Scientist: The target is a PIN domain nuclease from Cytophagales, or possibly one domain of it: MRFLLDTHTILWYFDEIGNLSEKTHEIIAKNEEECFVSIISLYEMAIKVNIKKLQLKNSIDEYKNGLIENGFTIIPIEIHHLKYYTHLPQNPTHKDPFDRLIISTAVVEGLKIISKDEKFNLYPDIVETVW

The starting antibody Fv has these heavy and light chains: VH: QVQLQQSGPELVKPGVSVKISCKASGYDDDLYLMYWVKQRPGQGLEWIGWIIMEYGVTKYNEKFKGKATLTADTSSSTASMQLSSLTSEDSAVYFCARSEDQVMAYWGQGTSVTVSS VL: DIVLTQSPASLAVSLGQRATISCRASESLLVGDTLFFNWYQQKPGQPPKLLIYRASNLASGIPARFSGSGSRTDFTLTINPVEADDVATYYCQQSVQITKTFGSGTKLEIK

Predicted complex (target, then binder):
């Protein structure tokens, strides 16, 4: 099975692994599961550090290297992710551009999203979440 | 504006496969979902799965995994469903439907499949 | 899978009267403020046709005598007044999960 982590799940994996559910921990630990991260999550982390809403224990480079070392594939932003973004359902209560690009990436790449965030459930036709 | 034209009726023997097509016209991008739905005579509706035309990404109802295979040809704007190892339980009308805003908004006319023993 | 229980299975109503069709879901269909629940009409020999989406919104071209309401698990389709053209089977559908399910249908007839 193929999975895409949201930004909070990445941070918890490296910095506060106790916040992961048992199911999420098992999925990431299995060699049979393919786990992906969007580069947009690293961009979101950089923004939050810059505006002082997040303190990272490591540099962005170190998180990237840690992801690769732990078998994650980092997906760049591709044109077909942006193209599909223009067709995402509108929802007044979910406008976060980082989450929405994660959704578009997951749909186009055929991935399930690992996230605790219930707002991903506003896209039930196209998004499957696990936690 | 959107019209979905399905292939004609099929009368087939048990154990073979059949392929049903659904051609979209009236406008488009290829980013919509095409749903497939089964209706047995005098019975309700069952969702089989969907395909994103542009990317060929699929989702299946677990009940239909191994029975149905969804494909798409963007050059002709045609979605197809292959049903394998047919039995009398597969005799039904099969519909394609196109998404709009997470809803099955536009429906094809249906394709009747009859599996004669 | 979410089970949808429609009632009644069939309904006979005089022209000009009100028809009420109920659908109950085994789980909540509410996410945030959105109800992922739809109604379809199917006339004999025709494909299903979208009537109501997200519980209460009329689909394009559907007359105002159709209306939908509900919350979480309990949903109602109302046809008022019933006209001869409304002879059909009506299906509820949940779309809160990837795996979509439909109710078993309610056949509307004219008395």

Where does it sit?

Colleague: Across the target's helical residues His80, Lys83, Tyr84 and His87, and the stretch from Asn121 to Glu128. Numbering runs sequentially along each chain. All structures and outcomes here are computed, not measured. Each variant is compared with the template, the best design so far.

Scientist: Take heavy tyrosine 35 to leucine with light valine 31 to isoleucine. Is predicted binding preserved, improved or reduced?

Colleague: Sharply reduced, with no reliable pose. Heavy Tyr35 hydrogen-bonds to target Asp125, which leucine cannot do, while light Val31 rests against target Asn121 and Leu122. The missing hydroxyl is a plausible cause, though neither mutation is isolated.

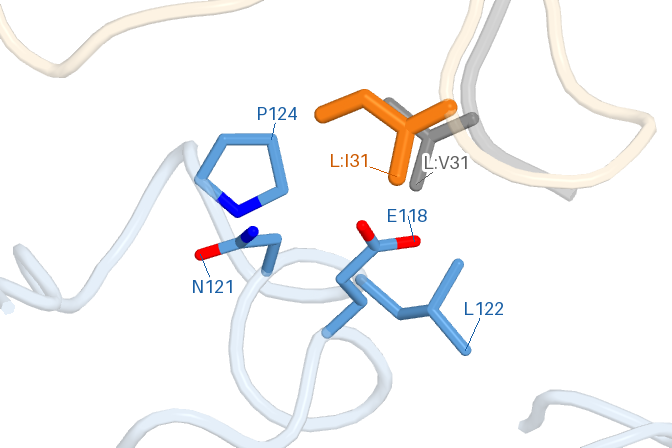
Light valine 31 to isoleucine near target Asn121 and Leu122, with the old side chain gray, the new orange and the target blue. Dashes in these pictures mark polar contacts in a single prediction; the text goes by what most predictions agree on, which may be fewer bonds.

Scientist: Are light valine 31 to threonine, phenylalanine 36 to tryptophan and serine 95 to glycine an upgrade or a downgrade?

Colleague: A predicted upgrade, and the new template. Threonine is valine's size but has a hydroxyl, which hydrogen-bonds to target Asn121's backbone. Tryptophan offers a broader ring to target Leu122 and Pro124, and position 95 still only grazes Pro124. The credit cannot be divided.

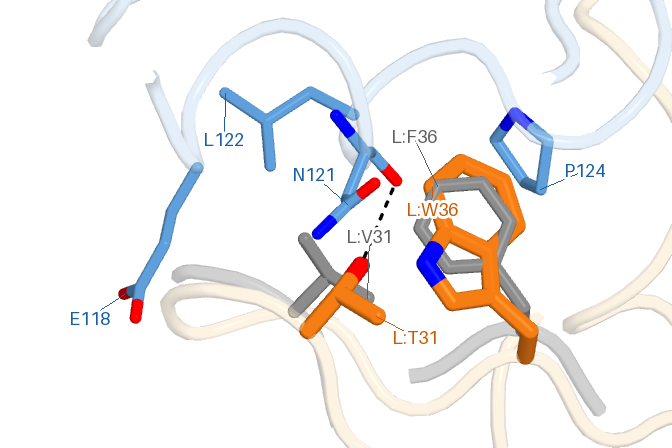
Light phenylalanine 36 to tryptophan and valine 31 to threonine beside target Asn121, Leu122 and Pro124.

Scientist: With heavy tryptophan 50 to phenylalanine, light threonine 31 to histidine and light glycine 95 to lysine, is tighter binding expected?

Colleague: No, far weaker, and the antibody cannot be placed with confidence. Phenylalanine lacks the ring NH that lets heavy Trp50 bond to target Asp125's backbone. Histidine may disrupt light Thr31's bond to target Asn121, and lysine adds bulk near Pro124.

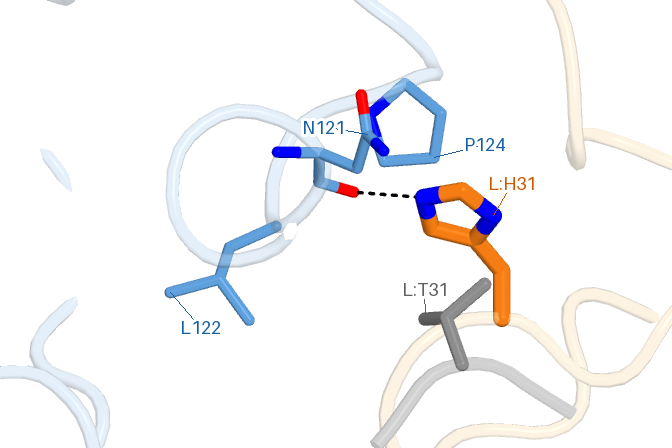
Light threonine 31 to histidine near target Asn121, Leu122 and Pro124.

Scientist: What happens to predicted binding with heavy leucine 33 to isoleucine and glutamate 54 to aspartate?

Colleague: It falls steeply. Aspartate keeps the salt bridge to target Lys83, but isoleucine only brushes target Asp125 and Ile126, where leucine sits snugly. Branching closer to the backbone may spoil that fit, although the shorter acid could contribute.

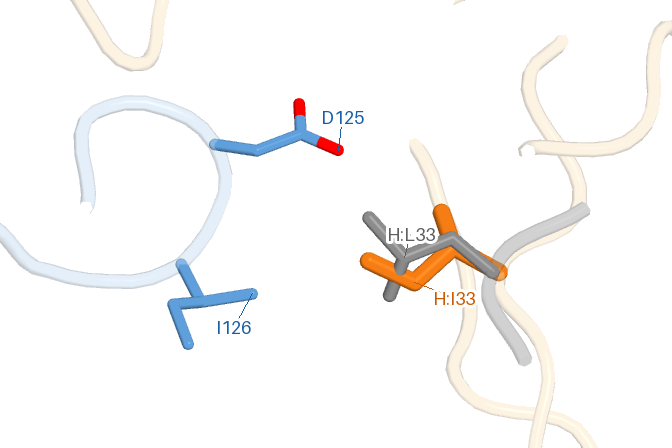
Heavy leucine 33 to isoleucine beside target Asp125 and Ile126.

Scientist: Upgrade or downgrade for light glycine 32 to leucine with threonine 34 to valine?

Colleague: Neither; a predicted sideways move, so the template stays. Glycine hardly reaches target Leu122, whereas leucine lies against Glu118, Lys119 and Leu122. Valine adds a faint touch on Leu122. However, light Thr31 loses its bond to target Asn121, perhaps cancelling the gain.

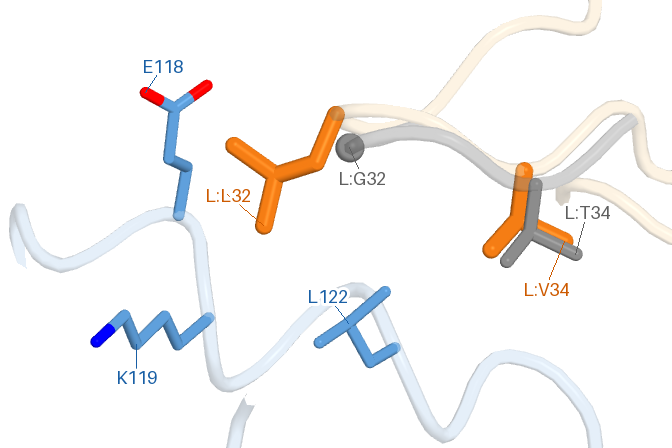
Light glycine 32 to leucine and threonine 34 to valine near target Glu118, Lys119 and Leu122.

Scientist: Do heavy lysine 59 to asparagine and glutamine 102 to leucine tighten predicted binding?

Colleague: No, they weaken it greatly, leaving no trustworthy pose. Heavy Lys59 forms a salt bridge with target Glu128. Heavy Gln102 nestles among target Pro89, Tyr123 and Asp125 and hydrogen-bonds to the backbone of Leu122 and Asp125. The replacements lack the charge and the amide, respectively.

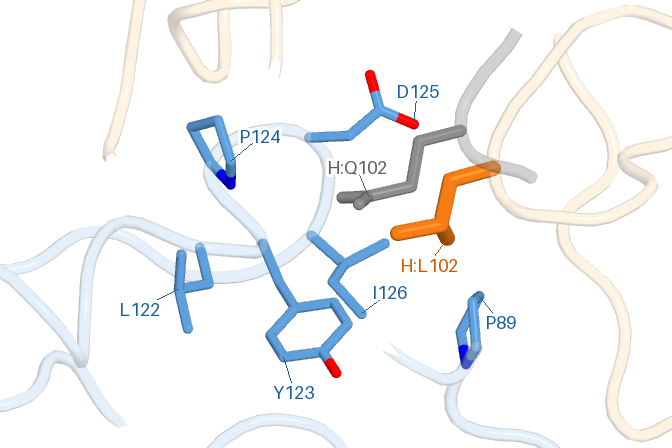
Heavy glutamine 102 to leucine among target Pro89, Leu122, Tyr123 and Asp125.

Scientist: Do heavy serine 99 to threonine and light glycine 95 to lysine preserve, improve or reduce binding?

Colleague: They reduce it, as modelled. Lysine gains a salt bridge with target Asp125, which threonine, like serine, only skims. But heavy Tyr35 loses its packing against Asp125, and heavy Gln102 loses its bond to target Leu122 and contact with Tyr123. Crowding may outweigh the new charge pair.

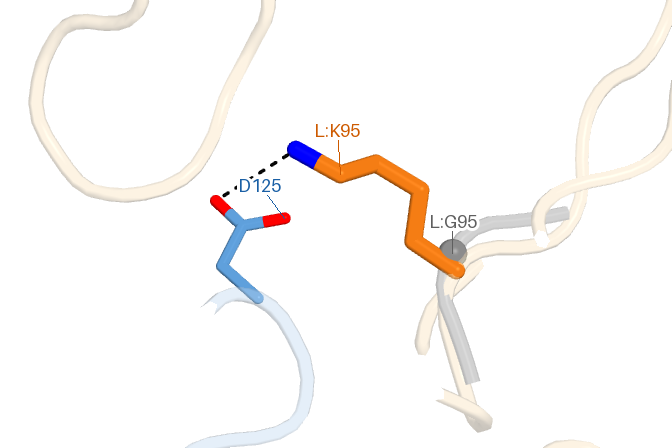
Light glycine 95 to lysine beside target Asp125.

Scientist: How does heavy isoleucine 52 to arginine with light glycine 32 to serine rate?

Colleague: As a large predicted downgrade, without a credible pose. Heavy Ile52 lightly touches target Tyr84 and Val107, a largely nonpolar spot that may reject a long, charged side chain. Serine is a smaller change at the edge of target Leu122, but cannot be cleared.

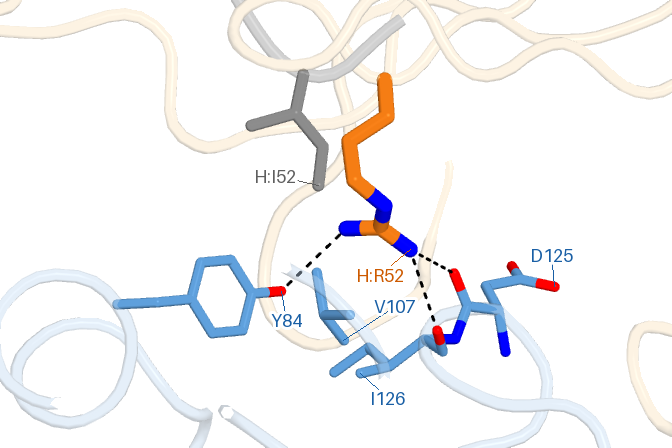
Heavy isoleucine 52 to arginine near target Tyr84 and Val107.

Scientist: Would heavy leucine 31 to threonine, light glycine 95 to valine and light lysine 100 to arginine bind more tightly?

Colleague: No, the prediction is much weaker, and the placement uncertain. Threonine shortens the side chain covering target Lys83 and His87, and valine adds bulk by Pro124. Light Lys100 bonds to target Pro124's backbone and forms a salt bridge with Asp125; arginine keeps the charge but may not fit.

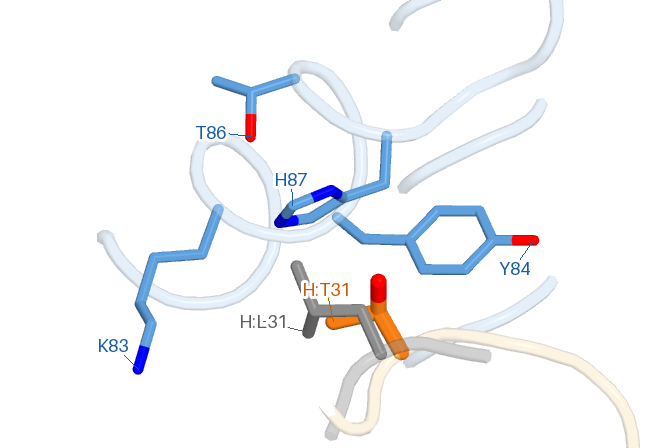
Heavy leucine 31 to threonine near target Lys83 and His87.

Scientist: Where do heavy valine 57 to isoleucine and light glycine 32 to leucine leave predicted binding?

Colleague: About preserved, so neither is kept. Isoleucine meets target Val108 as valine does, and leucine again reaches Glu118, Lys119 and Leu122. Heavy Trp50 gains contact with target Ile126, and light Thr31 with Leu122, but Thr31 again loses its hydrogen bond.

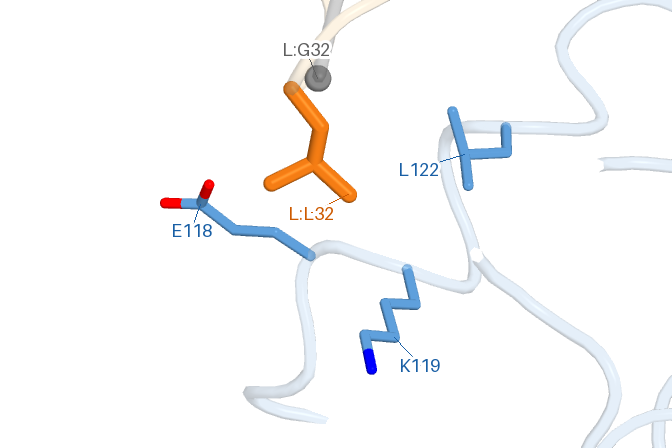
Light glycine 32 to leucine beside target Glu118, Lys119 and Leu122.

Scientist: Is heavy leucine 31 to alanine with light threonine 31 to isoleucine a step up or down?

Colleague: Down, by prediction. Alanine keeps target His87 but loses Lys83. Isoleucine touches target Asn121 and Leu122 but cannot make threonine's hydrogen bond. Heavy Glu54 moves against Lys83, while heavy Gln102's bond and light Trp36's contact with Leu122 both go.

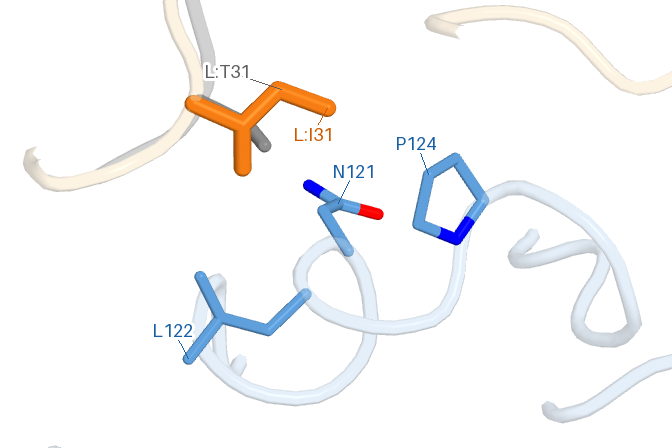
Light threonine 31 to isoleucine near target Asn121 and Leu122.

Scientist: Do heavy aspartate 30 to arginine and light glycine 32 to leucine bind more tightly than the template?

Colleague: Yes, they are predicted to, and this becomes the template. Leucine makes its familiar contacts, and light Thr31's bond again disappears. Neither residue at heavy 30 touches the target steadily, yet heavy Asp28 now hydrogen-bonds to target His87, heavy Tyr32 leans against His87, and heavy Trp50 meets Ile126. Since leucine's earlier pairings were neutral, arginine may help indirectly by repositioning its loop.

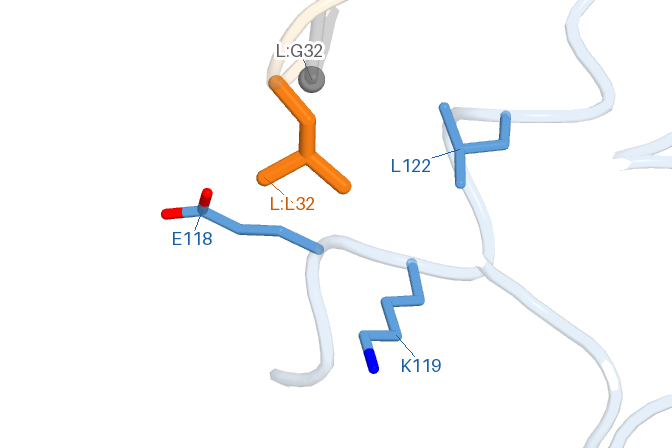
Light glycine 32 to leucine alongside target Glu118, Lys119 and Leu122.

Scientist: Is predicted binding preserved, improved or reduced by heavy tyrosine 55 to phenylalanine with light glutamine 97 to arginine?

Colleague: Improved, so both carry forward. Phenylalanine gives up hydrogen bonds to the backbone of target His80 and Tyr84, but keeps the ring against those residues, Lys83 and Val108. Arginine, like glutamine, scarcely touches target Pro124, though neighbouring light Ile98 gains a backbone-to-backbone bond with it. The hydroxyl seems dispensable, but which mutation helps is unclear.

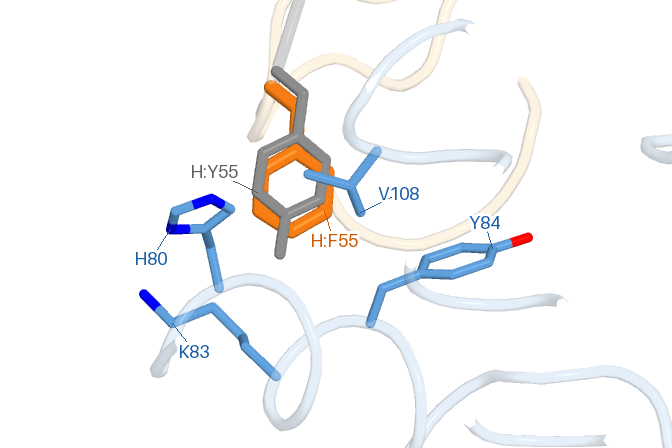
Heavy tyrosine 55 to phenylalanine among target His80, Lys83, Tyr84 and Val108.

Scientist: Upgrade or downgrade for light threonine 31 to valine with leucine 32 to glycine?

Colleague: A predicted downgrade. Valine still touches target Asn121 but loses the hydrogen bond, which this template has regained, and glycine abandons Glu118, Lys119 and Leu122. That supports threonine and leucine as a pair.

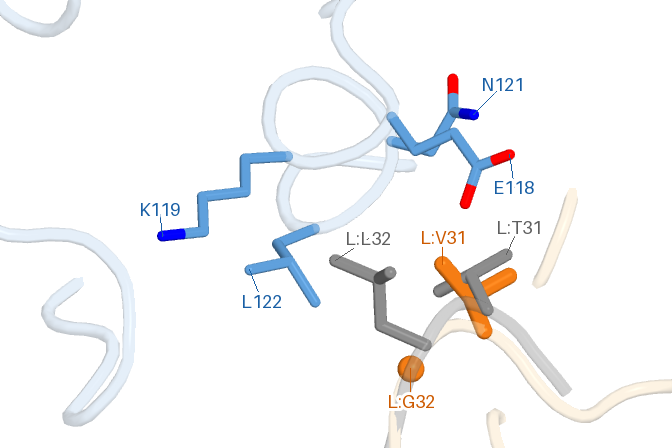
Light threonine 31 to valine and leucine 32 to glycine near target Glu118, Lys119, Asn121 and Leu122.

Scientist: Which design comes out best?

Colleague: The one with heavy Arg30 and Phe55 and light Thr31, Leu32, Trp36, Gly95 and Arg97. Its modelled interface is confident, and it is predicted to bind far better than the start: VH: QVQLQQSGPELVKPGVSVKISCKASGYDDRLYLMYWVKQRPGQGLEWIGWIIMEFGVTKYNEKFKGKATLTADTSSSTASMQLSSLTSEDSAVYFCARSEDQVMAYWGQGTSVTVSS VL: DIVLTQSPASLAVSLGQRATISCRASESLLTLDTLWFNWYQQKPGQPPKLLIYRASNLASGIPARFSGSGSRTDFTLTINPVEADDVATYYCQQGVRITKTFGSGTKLEIK

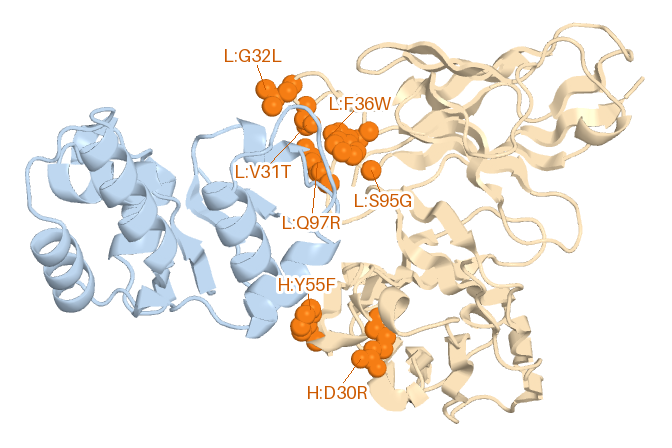
The final complex, with the target pale blue, the binder pale orange and side chains that differ from the start as orange spheres.

Scientist: What does this target want from a binder?

Colleague: The predictions favor precise polar contacts around target Asp125, from heavy Tyr35, Trp50 and Gln102 and light Lys100, with heavy Leu33 fitted alongside. They favor opposite charges at the flanks: heavy Lys59 for target Glu128, and heavy Glu54 for Lys83. The target's helical face suits nonpolar heavy Leu31, Ile52 and Phe55, while the Asn121 and Leu122 edge suits a small hydroxyl at light 31, leucine at 32 and a broad ring at 36.

With the caution that mutations always come in groups, the predictions argue against bulk at light 95, charge at heavy 52, shrinking heavy Leu31, and removing the polar groups that hold the target's Asp125 loop.